# Nanobody substitutions against a Myxococcia Rieske domain-containing protein

The target is a Rieske domain-containing protein from Myxococcia: MSTTTRLKIANYLDIPEGTTLPFEHPSLKRPLLLCRVDGEIYCIEDNCSHRVFPLRDGDLEGFQLRCPLHGATFDVRTGEATGFPAYRAIKTFPLHIDEDHDIFVDIETDPEPGRISIGNL

The starting nanobody, numbered sequentially along its chain: EVQLVESGGGLVQAGGSLRLFCAASGFTVSSYYMAWLRQAPGKRREWVALIKTNGKTYYADSVKDRFTISRDNAKNTVSLQMNSLKPEDTAIYFCARNGNLSLDLWGQGTQVTVSS

Backbone model:
């Protein structure tokens, strides 16, 4: 059975305006993608709904994220497909931002996931 | 084992240019998103520039068109070319590595001072 876990995934001040940054966790089926637009942070699944392919290297123009494979576009605020060939929305995730600008997401995790230490270098 | 070391800071007059360098050891810079950040006295840290693994670059509005981040994979370095410097650019500049949404490795910083 899955459980819900709150993960600290980033600090708001470390996310450049106009960019996307992927987040990977061993319990996630797909990585997440943080998108910063006009000072706001949005979180979507890092996977194009047209074909299984990461969105992390796509072009972000305004709220529109273009998949690098076939050019499907999505609105990062809602996950809605906005440009052919995609027609299905991608998953979005509500975020919590605390007073220290730390960003958290609630995720469903697999039982006994492997622990991967971020930045353990 | 893993380290980032910044260099190239100094005193420069307004309107001048300066090039910062960030030498990495213990890892390959082209395998990570790399960033420059800065912190002025009494102010919060702010990001300045980011270069992704695919070579795309991103800049804070305050430095856009004046600063250029670049990567030299053969020397395993990241650099920041800073043109048309203003007194507001005075800060300690840090090179940082993005691991998994975390700036998980930082240099000690290099001071840039822009006089009017």
């Amino acid at each position: 059975m899955s459980t819900t876990t709150r993960l600290k995934i980033a600090n708001y001040l470390d996310i450049p305006e106009g960019t996307t940054l992927p987040f990977e966790h061993p319990s996630l089926k797909r990585p997440l993608l943080l998108c910063r637009v006009d000072g706001e942070i949005y979180c979507i699944e890092d996977n194009c709904s047209h074909r299984v392919f990461p969105l992390r290297d796509g072009d972000l123009e305004g709220f529109q994220l273009r998949c690098p494979l076939h050019g499907a576009t999505f609105d990062v605020r809602t996950g809605e497909a906005t440009g052919f060939p995609a027609y299905r929305a991608i998953k979005t995730f509500p975020l919590h931002i605390d007073e220290d600008h730390d960003i958290f997401v609630d995720i469903e995790t697999d039982p006994e996931p492997g622990r991967i230490s971020i930045g353990n270098l | 084992e893993v380290q980032l070391v910044e260099s190239g800071g100094g005193l420069v007059q307004a309107g001048g240019s300066l090039r910062l360098f960030c030498a990495a050891s213990g890892f390959t810079v082209s395998s990570y998103y790399m960033a420059w950040l800065r912190q002025a006295p009494g102010k919060r840290r702010e990001w300045v520039a980011l270069i992704k693994t695919n070579g795309k670059t991103y800049y804070a509005d305050s430095v856009k068109d004046r600063f250029t981040i670049s990567r030299d994979n053969a020397k395993n370095t990241v650099s920041l070319q800073m043109n048309s410097l203003k007194p507001e650019d005075t800060a300690i500049y840090f090179c940082a590595r993005n691991g998994n949404l975390s700036l998980d490795l930082w240099g000690q910083g290099t001071q840039v001072t822009v006089s009017s």

All structures and binding outcomes here are computed, not measured.

## The CDR2 and CDR3 contacts

With L50V/L101D, the binder's predicted hold on the target loosens sharply. Binder L50 (CDR2) originally rests on target P16 and T19, and L101 (CDR3) on target I9, A10, L21, P22, F23 and L34. This candidate has no reliable pose. Placing a charge against that greasy patch is a plausible cause, though the shorter valine may contribute.

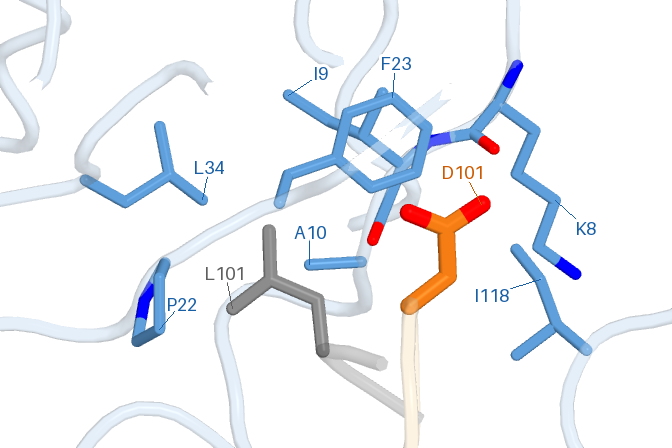
L101D laid onto the earlier pose near target I9, F23 and L34, with the old side chain gray, the new one orange and the target blue. In every panel, a dashed line is a polar contact in that particular model; the description keeps to bonds found in a majority of the models.

With Y58F/N98H, the modelled complex seems more tightly bound, and this becomes the current lead. Binder 58 (CDR2) loses its hydroxyl but still covers target G18 and T19. Binder 98 (CDR3) keeps grazing target L21 and now brushes D14 too. These small differences don't explain the gain.

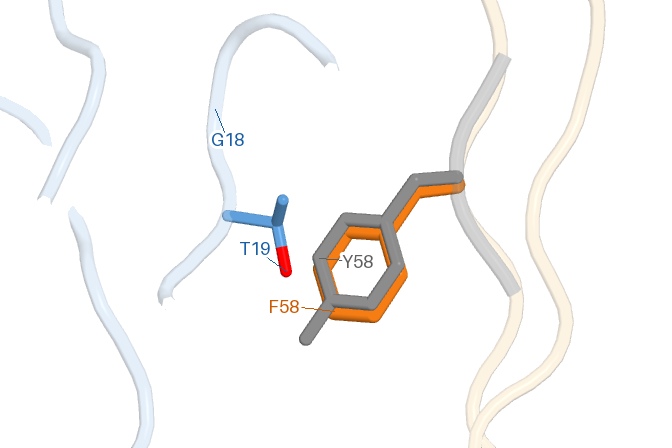
Y58F beside target G18 and T19.

When K52H/F58Y is introduced, the predicted complex is much weaker. Binder K52 (CDR2) hydrogen-bonds to target T20 and to the backbones of T20 and R56, and the candidate has no dependable pose. Histidine probably lacks the reach for those bonds, although position 58 changes too.

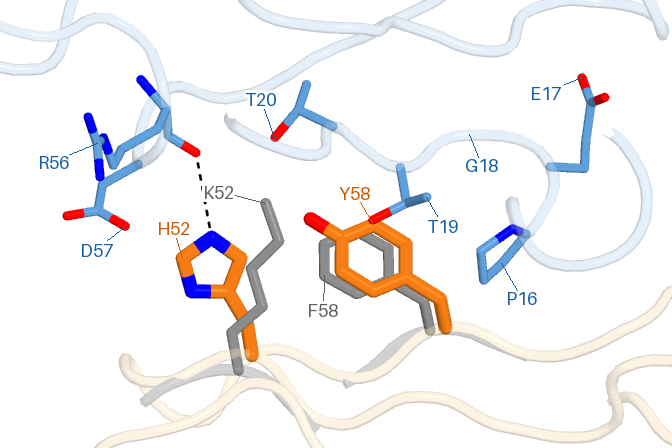
K52H/F58Y near target G18, T19, T20 and R56.

With V29F/L101G, the predicted hold tightens, and both substitutions carry forward. Binder 29 (CDR1) has no stable target contact either way. G101 gives up leucine's hydrophobic packing, yet binder H98 gains a hydrogen bond to the backbone of target D14, and the L103 backbone also bonds to D14. Glycine may let CDR3 settle differently, but its effect is not separated from V29F.

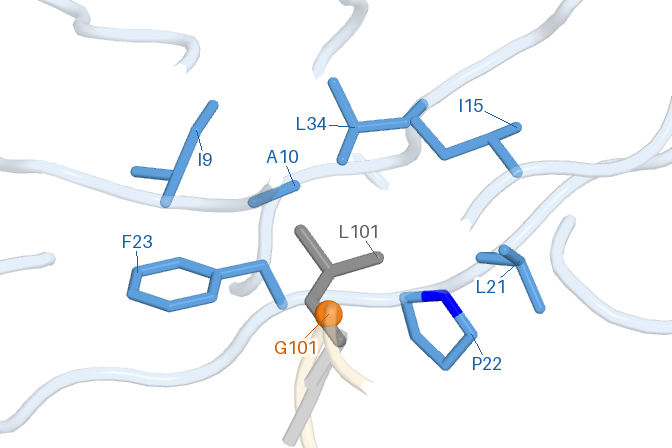
L101G near target I9, A10, L21 and F23.

## CDR1 and the neighboring CDR3 loop

With Y33A/G101M, the modelled complex seems far more loosely bound. Binder Y33 (CDR1) lies against target L21 and P22, while G101 only skims the surface around target A10. No convincing pose emerges. Removing the ring could leave a gap, and methionine could disturb the loop.

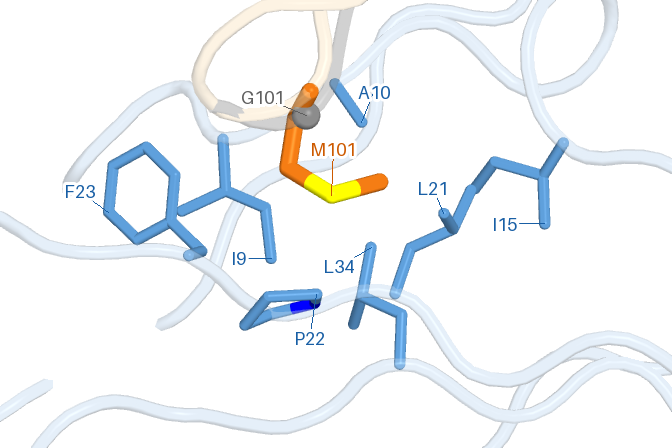
G101M near target I9, A10 and F23.

When Y33R/H98S is introduced, the predicted complex is much weaker, again without a trustworthy pose. Arginine brings charge to target L21 and P22. Serine is probably too short to replace H98, which both bonds to the target D14 backbone and touches L21.

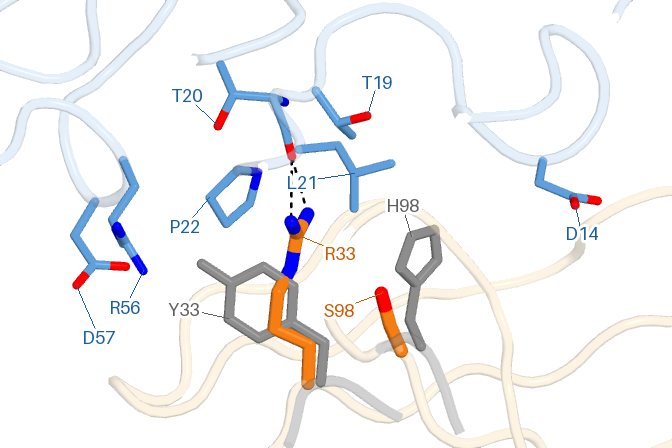
Y33R/H98S near target D14, L21 and P22.

With Y33K/G101D, the predicted hold loosens greatly. The model cannot place this candidate reliably. Both substitutions put charges beside largely nonpolar target surface, around L21 and A10 respectively, and either could be responsible.

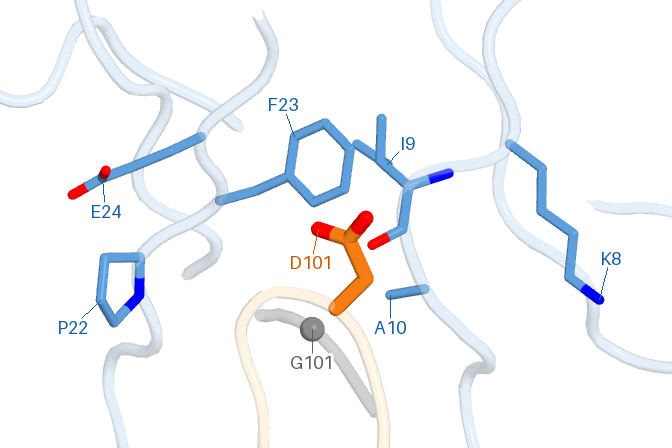
G101D laid onto the earlier pose near target I9, A10 and F23.

## Around target P16, T19 and F23

With F58D, the modelled complex seems more loosely bound. The aspartate hydrogen-bonds to target T19 but no longer covers G18. Binder Y33 gains a bond to target D57, while L103 loses its backbone bond to target D14. Extra hydrogen bonds are no guarantee, and a negative charge may suit this acidic target poorly.

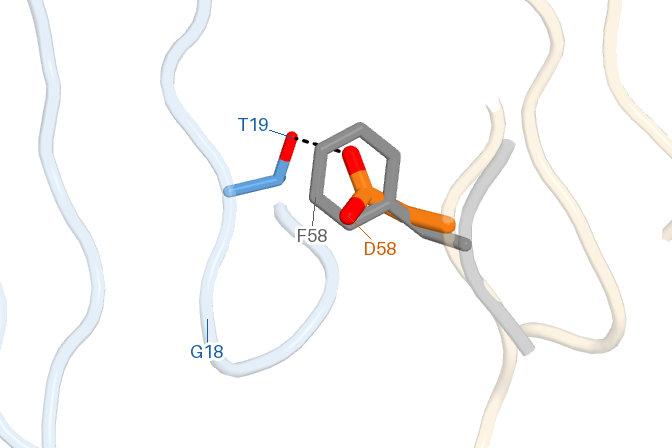
F58D beside target G18 and T19.

When L50D is introduced, the predicted complex is far weaker, with no credible pose. Binder L50 sits on target P16, and this substitution isolates that position. A proline ring offers a carboxylate no hydrogen-bond donor, so burying one there is probably costly.

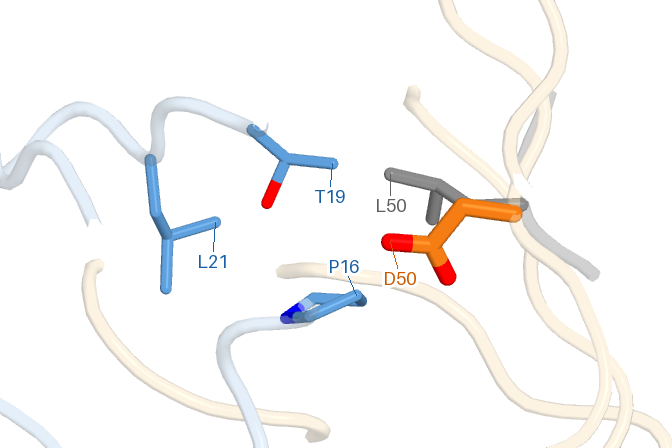
L50D near target P16, T19 and L21.

With F58Y/N100H, the predicted hold loosens. Y58 keeps the contacts with target G18 and T19. Binder N100 (CDR3) lies against target F23 and E24 and bonds to the E24 backbone, whereas histidine only grazes them. Binder W47, H98 and L103 lose their bonds to target L13 and D14, and new bonds to target D57 and P22 apparently don't compensate.

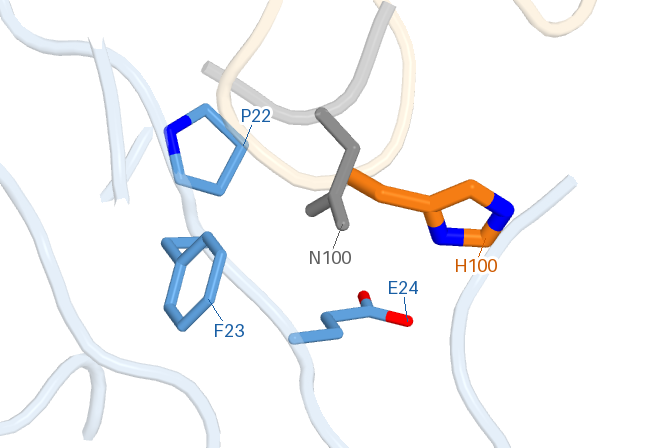
N100H near target P22, F23 and E24.

With N54Y/F58E, the modelled complex seems more loosely bound. Binder 54 (CDR2) only brushes target D57 before and after. E58 keeps target T19 but loses G18, and binder L50 comes off target P16, although framework R45 gains a salt bridge to target D14. This resembles F58D, but glutamate is not tested alone.

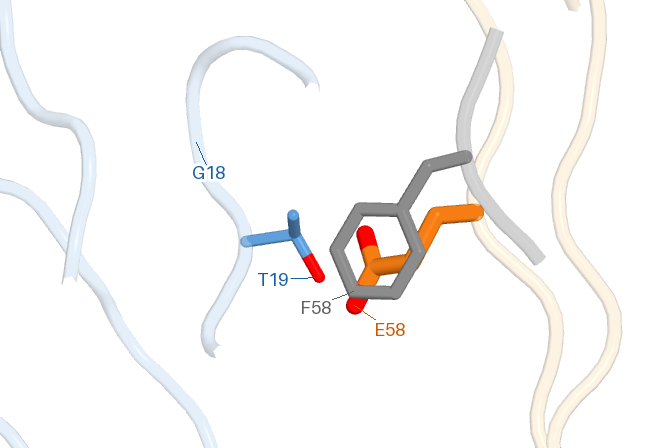
F58E beside target G18 and T19.

When F58Y/G101I is introduced, the predicted complex is much weaker. Y58 preserves its contacts and I101 now touches target F23, but binder W47, H98 and L103 again lose their bonds to target L13 and D14. A branched side chain may shift CDR3. However, F58Y/N100H loses the same bonds, so the shared tyrosine is also a suspect.

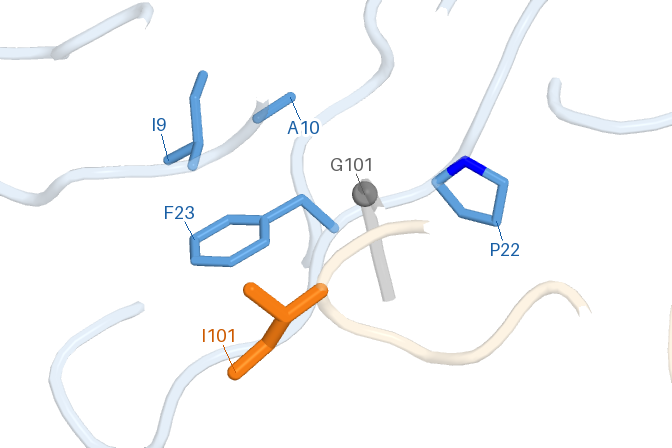
G101I near target I9, A10, P22 and F23.

## The target's K8–N11 strand, D14 and L21

With N54H/S102F, the predicted hold tightens, making this the current lead. Binder H54 turns a glancing contact with target D57 into a hydrogen bond. Binder S102 hardly reaches target D14, whereas F102 spreads over target K8, I9, A10 and N11. Binder K56 and G101 also gain bonds to the backbones of target D57 and N11, respectively. Both substitutions add contacts, so neither gets sole credit.

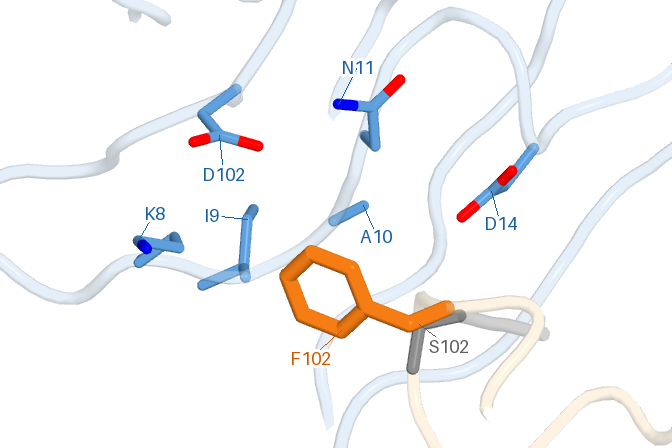
S102F beside target K8, I9, A10 and N11.

With Y33L/L103V, the modelled complex seems far more loosely bound. L33 loses target P22 and only skims L21. V103 retains the backbone bond and packing at target D14, while framework W47 loses target I15. The missing ring looks the likelier problem, suggesting that hydrophobicity alone is not enough at 33.

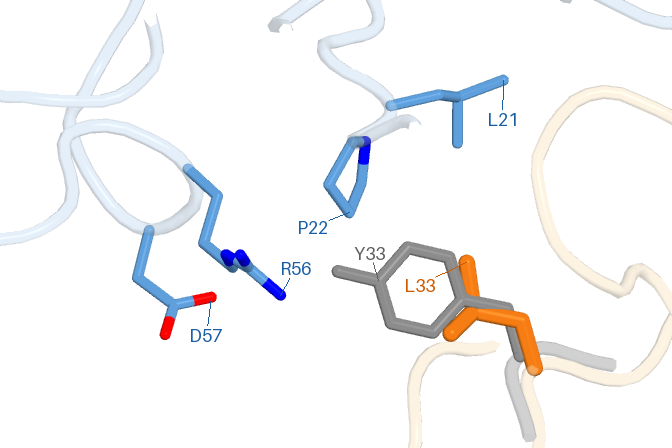
Y33L near target L21 and P22.

When Y33L/F102Y is introduced, the predicted complex is weaker. L33 again makes only faint contact with target L21. Y102 keeps the packing along target K8–N11 and adds a bond to the A10 backbone. The drop is smaller than with Y33L/L103V, but that could reflect help from Y102 or harm from V103.

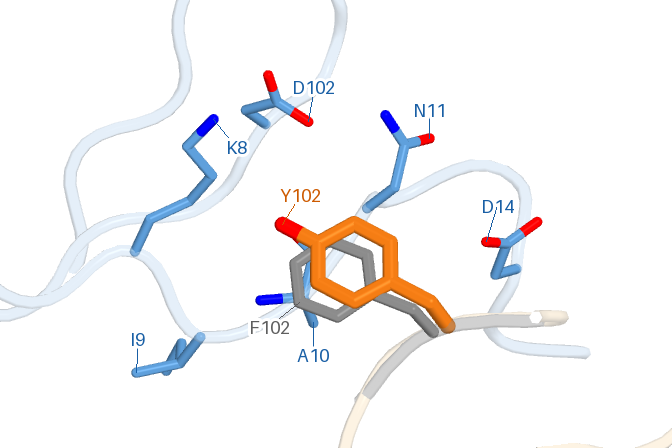
F102Y beside target K8, I9, A10 and N11.

With Y33E, the predicted hold loosens sharply. Glutamate scarcely reaches target L21 and P22, and binder K52, H98 and G101 each lose a hydrogen bond, to target T20, D14 and N11 respectively. Since this substitution comes alone, it suggests that the tyrosine also steadies neighboring contacts.

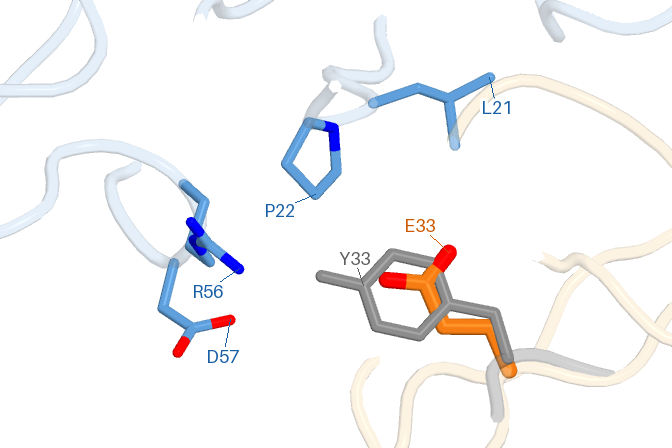
Y33E near target L21, P22 and D57.

With Y33R/G101D, the modelled complex seems far more loosely bound and has no reliable pose. The lead has Y33 on target L21 and P22, and G101 paired backbone to backbone with target N11. Arginine probably cannot mimic the ring, and aspartate may disrupt that close pairing.

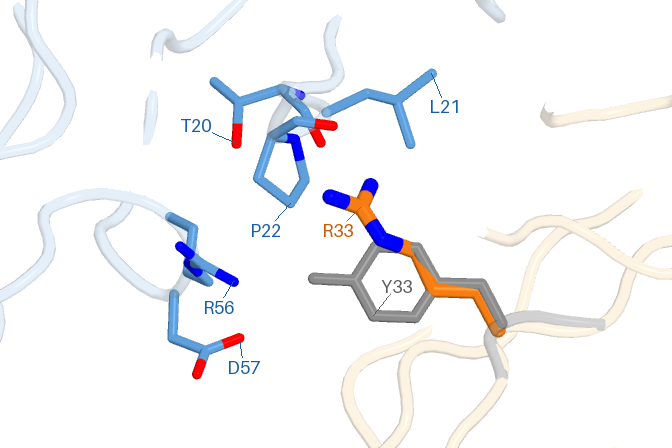
Y33R laid onto the earlier pose near target L21, P22 and D57.

When L103M is introduced, the predicted complex is weaker. L103 both touches target D14 and bonds to it through its backbone, but methionine keeps no lasting contact. Binder Y33 slips off target P22, and W47 and K56 lose bonds to the target backbone, despite new contacts elsewhere. The side chain at 103 may therefore help position its own backbone.

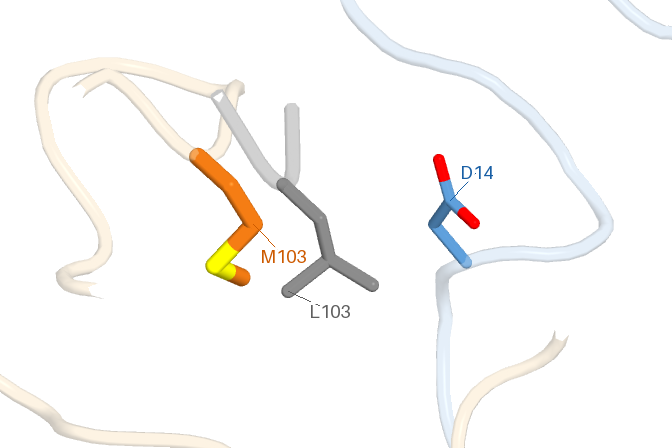
L103M beside target D14.

## The target's E17–T19 segment

With F58N, the predicted hold tightens, and the substitution is kept. Asparagine gives up the ring's contact with target G18, stays against T19 and hydrogen-bonds to the E17 backbone. Its neutral amide can donate to a backbone carbonyl, which the similarly sized aspartate cannot, and that may explain their opposite outcomes.

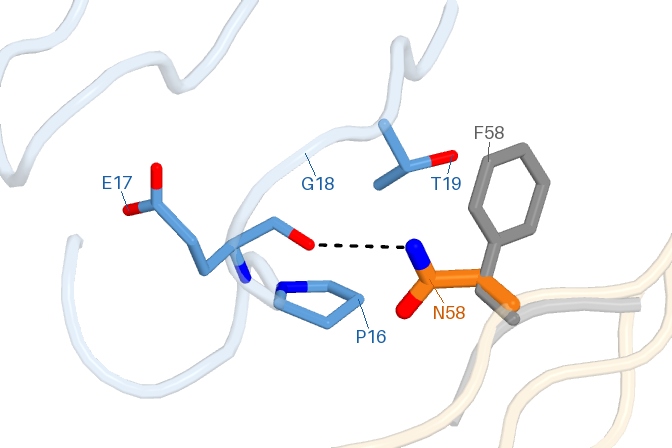
F58N near target E17, G18 and T19.

## The whole interface

The best design carries V29F/N54H/Y58N/N98H/L101G/S102F. It has a confidently modelled interface and is predicted to bind far better than the start.

Its sequence: EVQLVESGGGLVQAGGSLRLFCAASGFTFSSYYMAWLRQAPGKRREWVALIKTHGKTNYADSVKDRFTISRDNAKNTVSLQMNSLKPEDTAIYFCARHGNGFLDLWGQGTQVTVSS

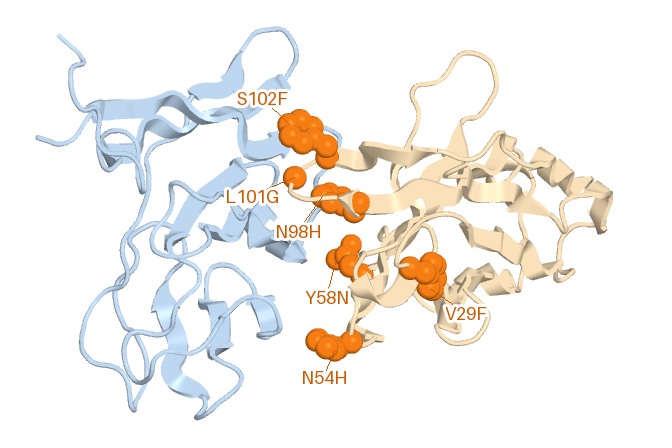
The whole final complex, with the target pale blue, the binder pale orange and side chains that differ from the start as orange spheres.

The predictions favor tyrosine at binder 33 over target L21 and P22, with nonpolar L50 and framework W47 around target P16. In CDR2, they favor long, positive K52 and K56 reaching target T20 and R56–D59, and a neutral amide at 58 for the E17 backbone.

In CDR3, they favor H98 and L103 at target D14, N100 at the E24 backbone, glycine at 101 against N11, and an aromatic ring at 102 along K8–N11. Several of these preferences rest on paired substitutions, so their individual contributions remain uncertain.

The predictions argue against replacing binder Y33, putting acids at 50, 58 or 101, restoring bulk at 101, or disturbing the hydrogen bonds around target L13 and D14.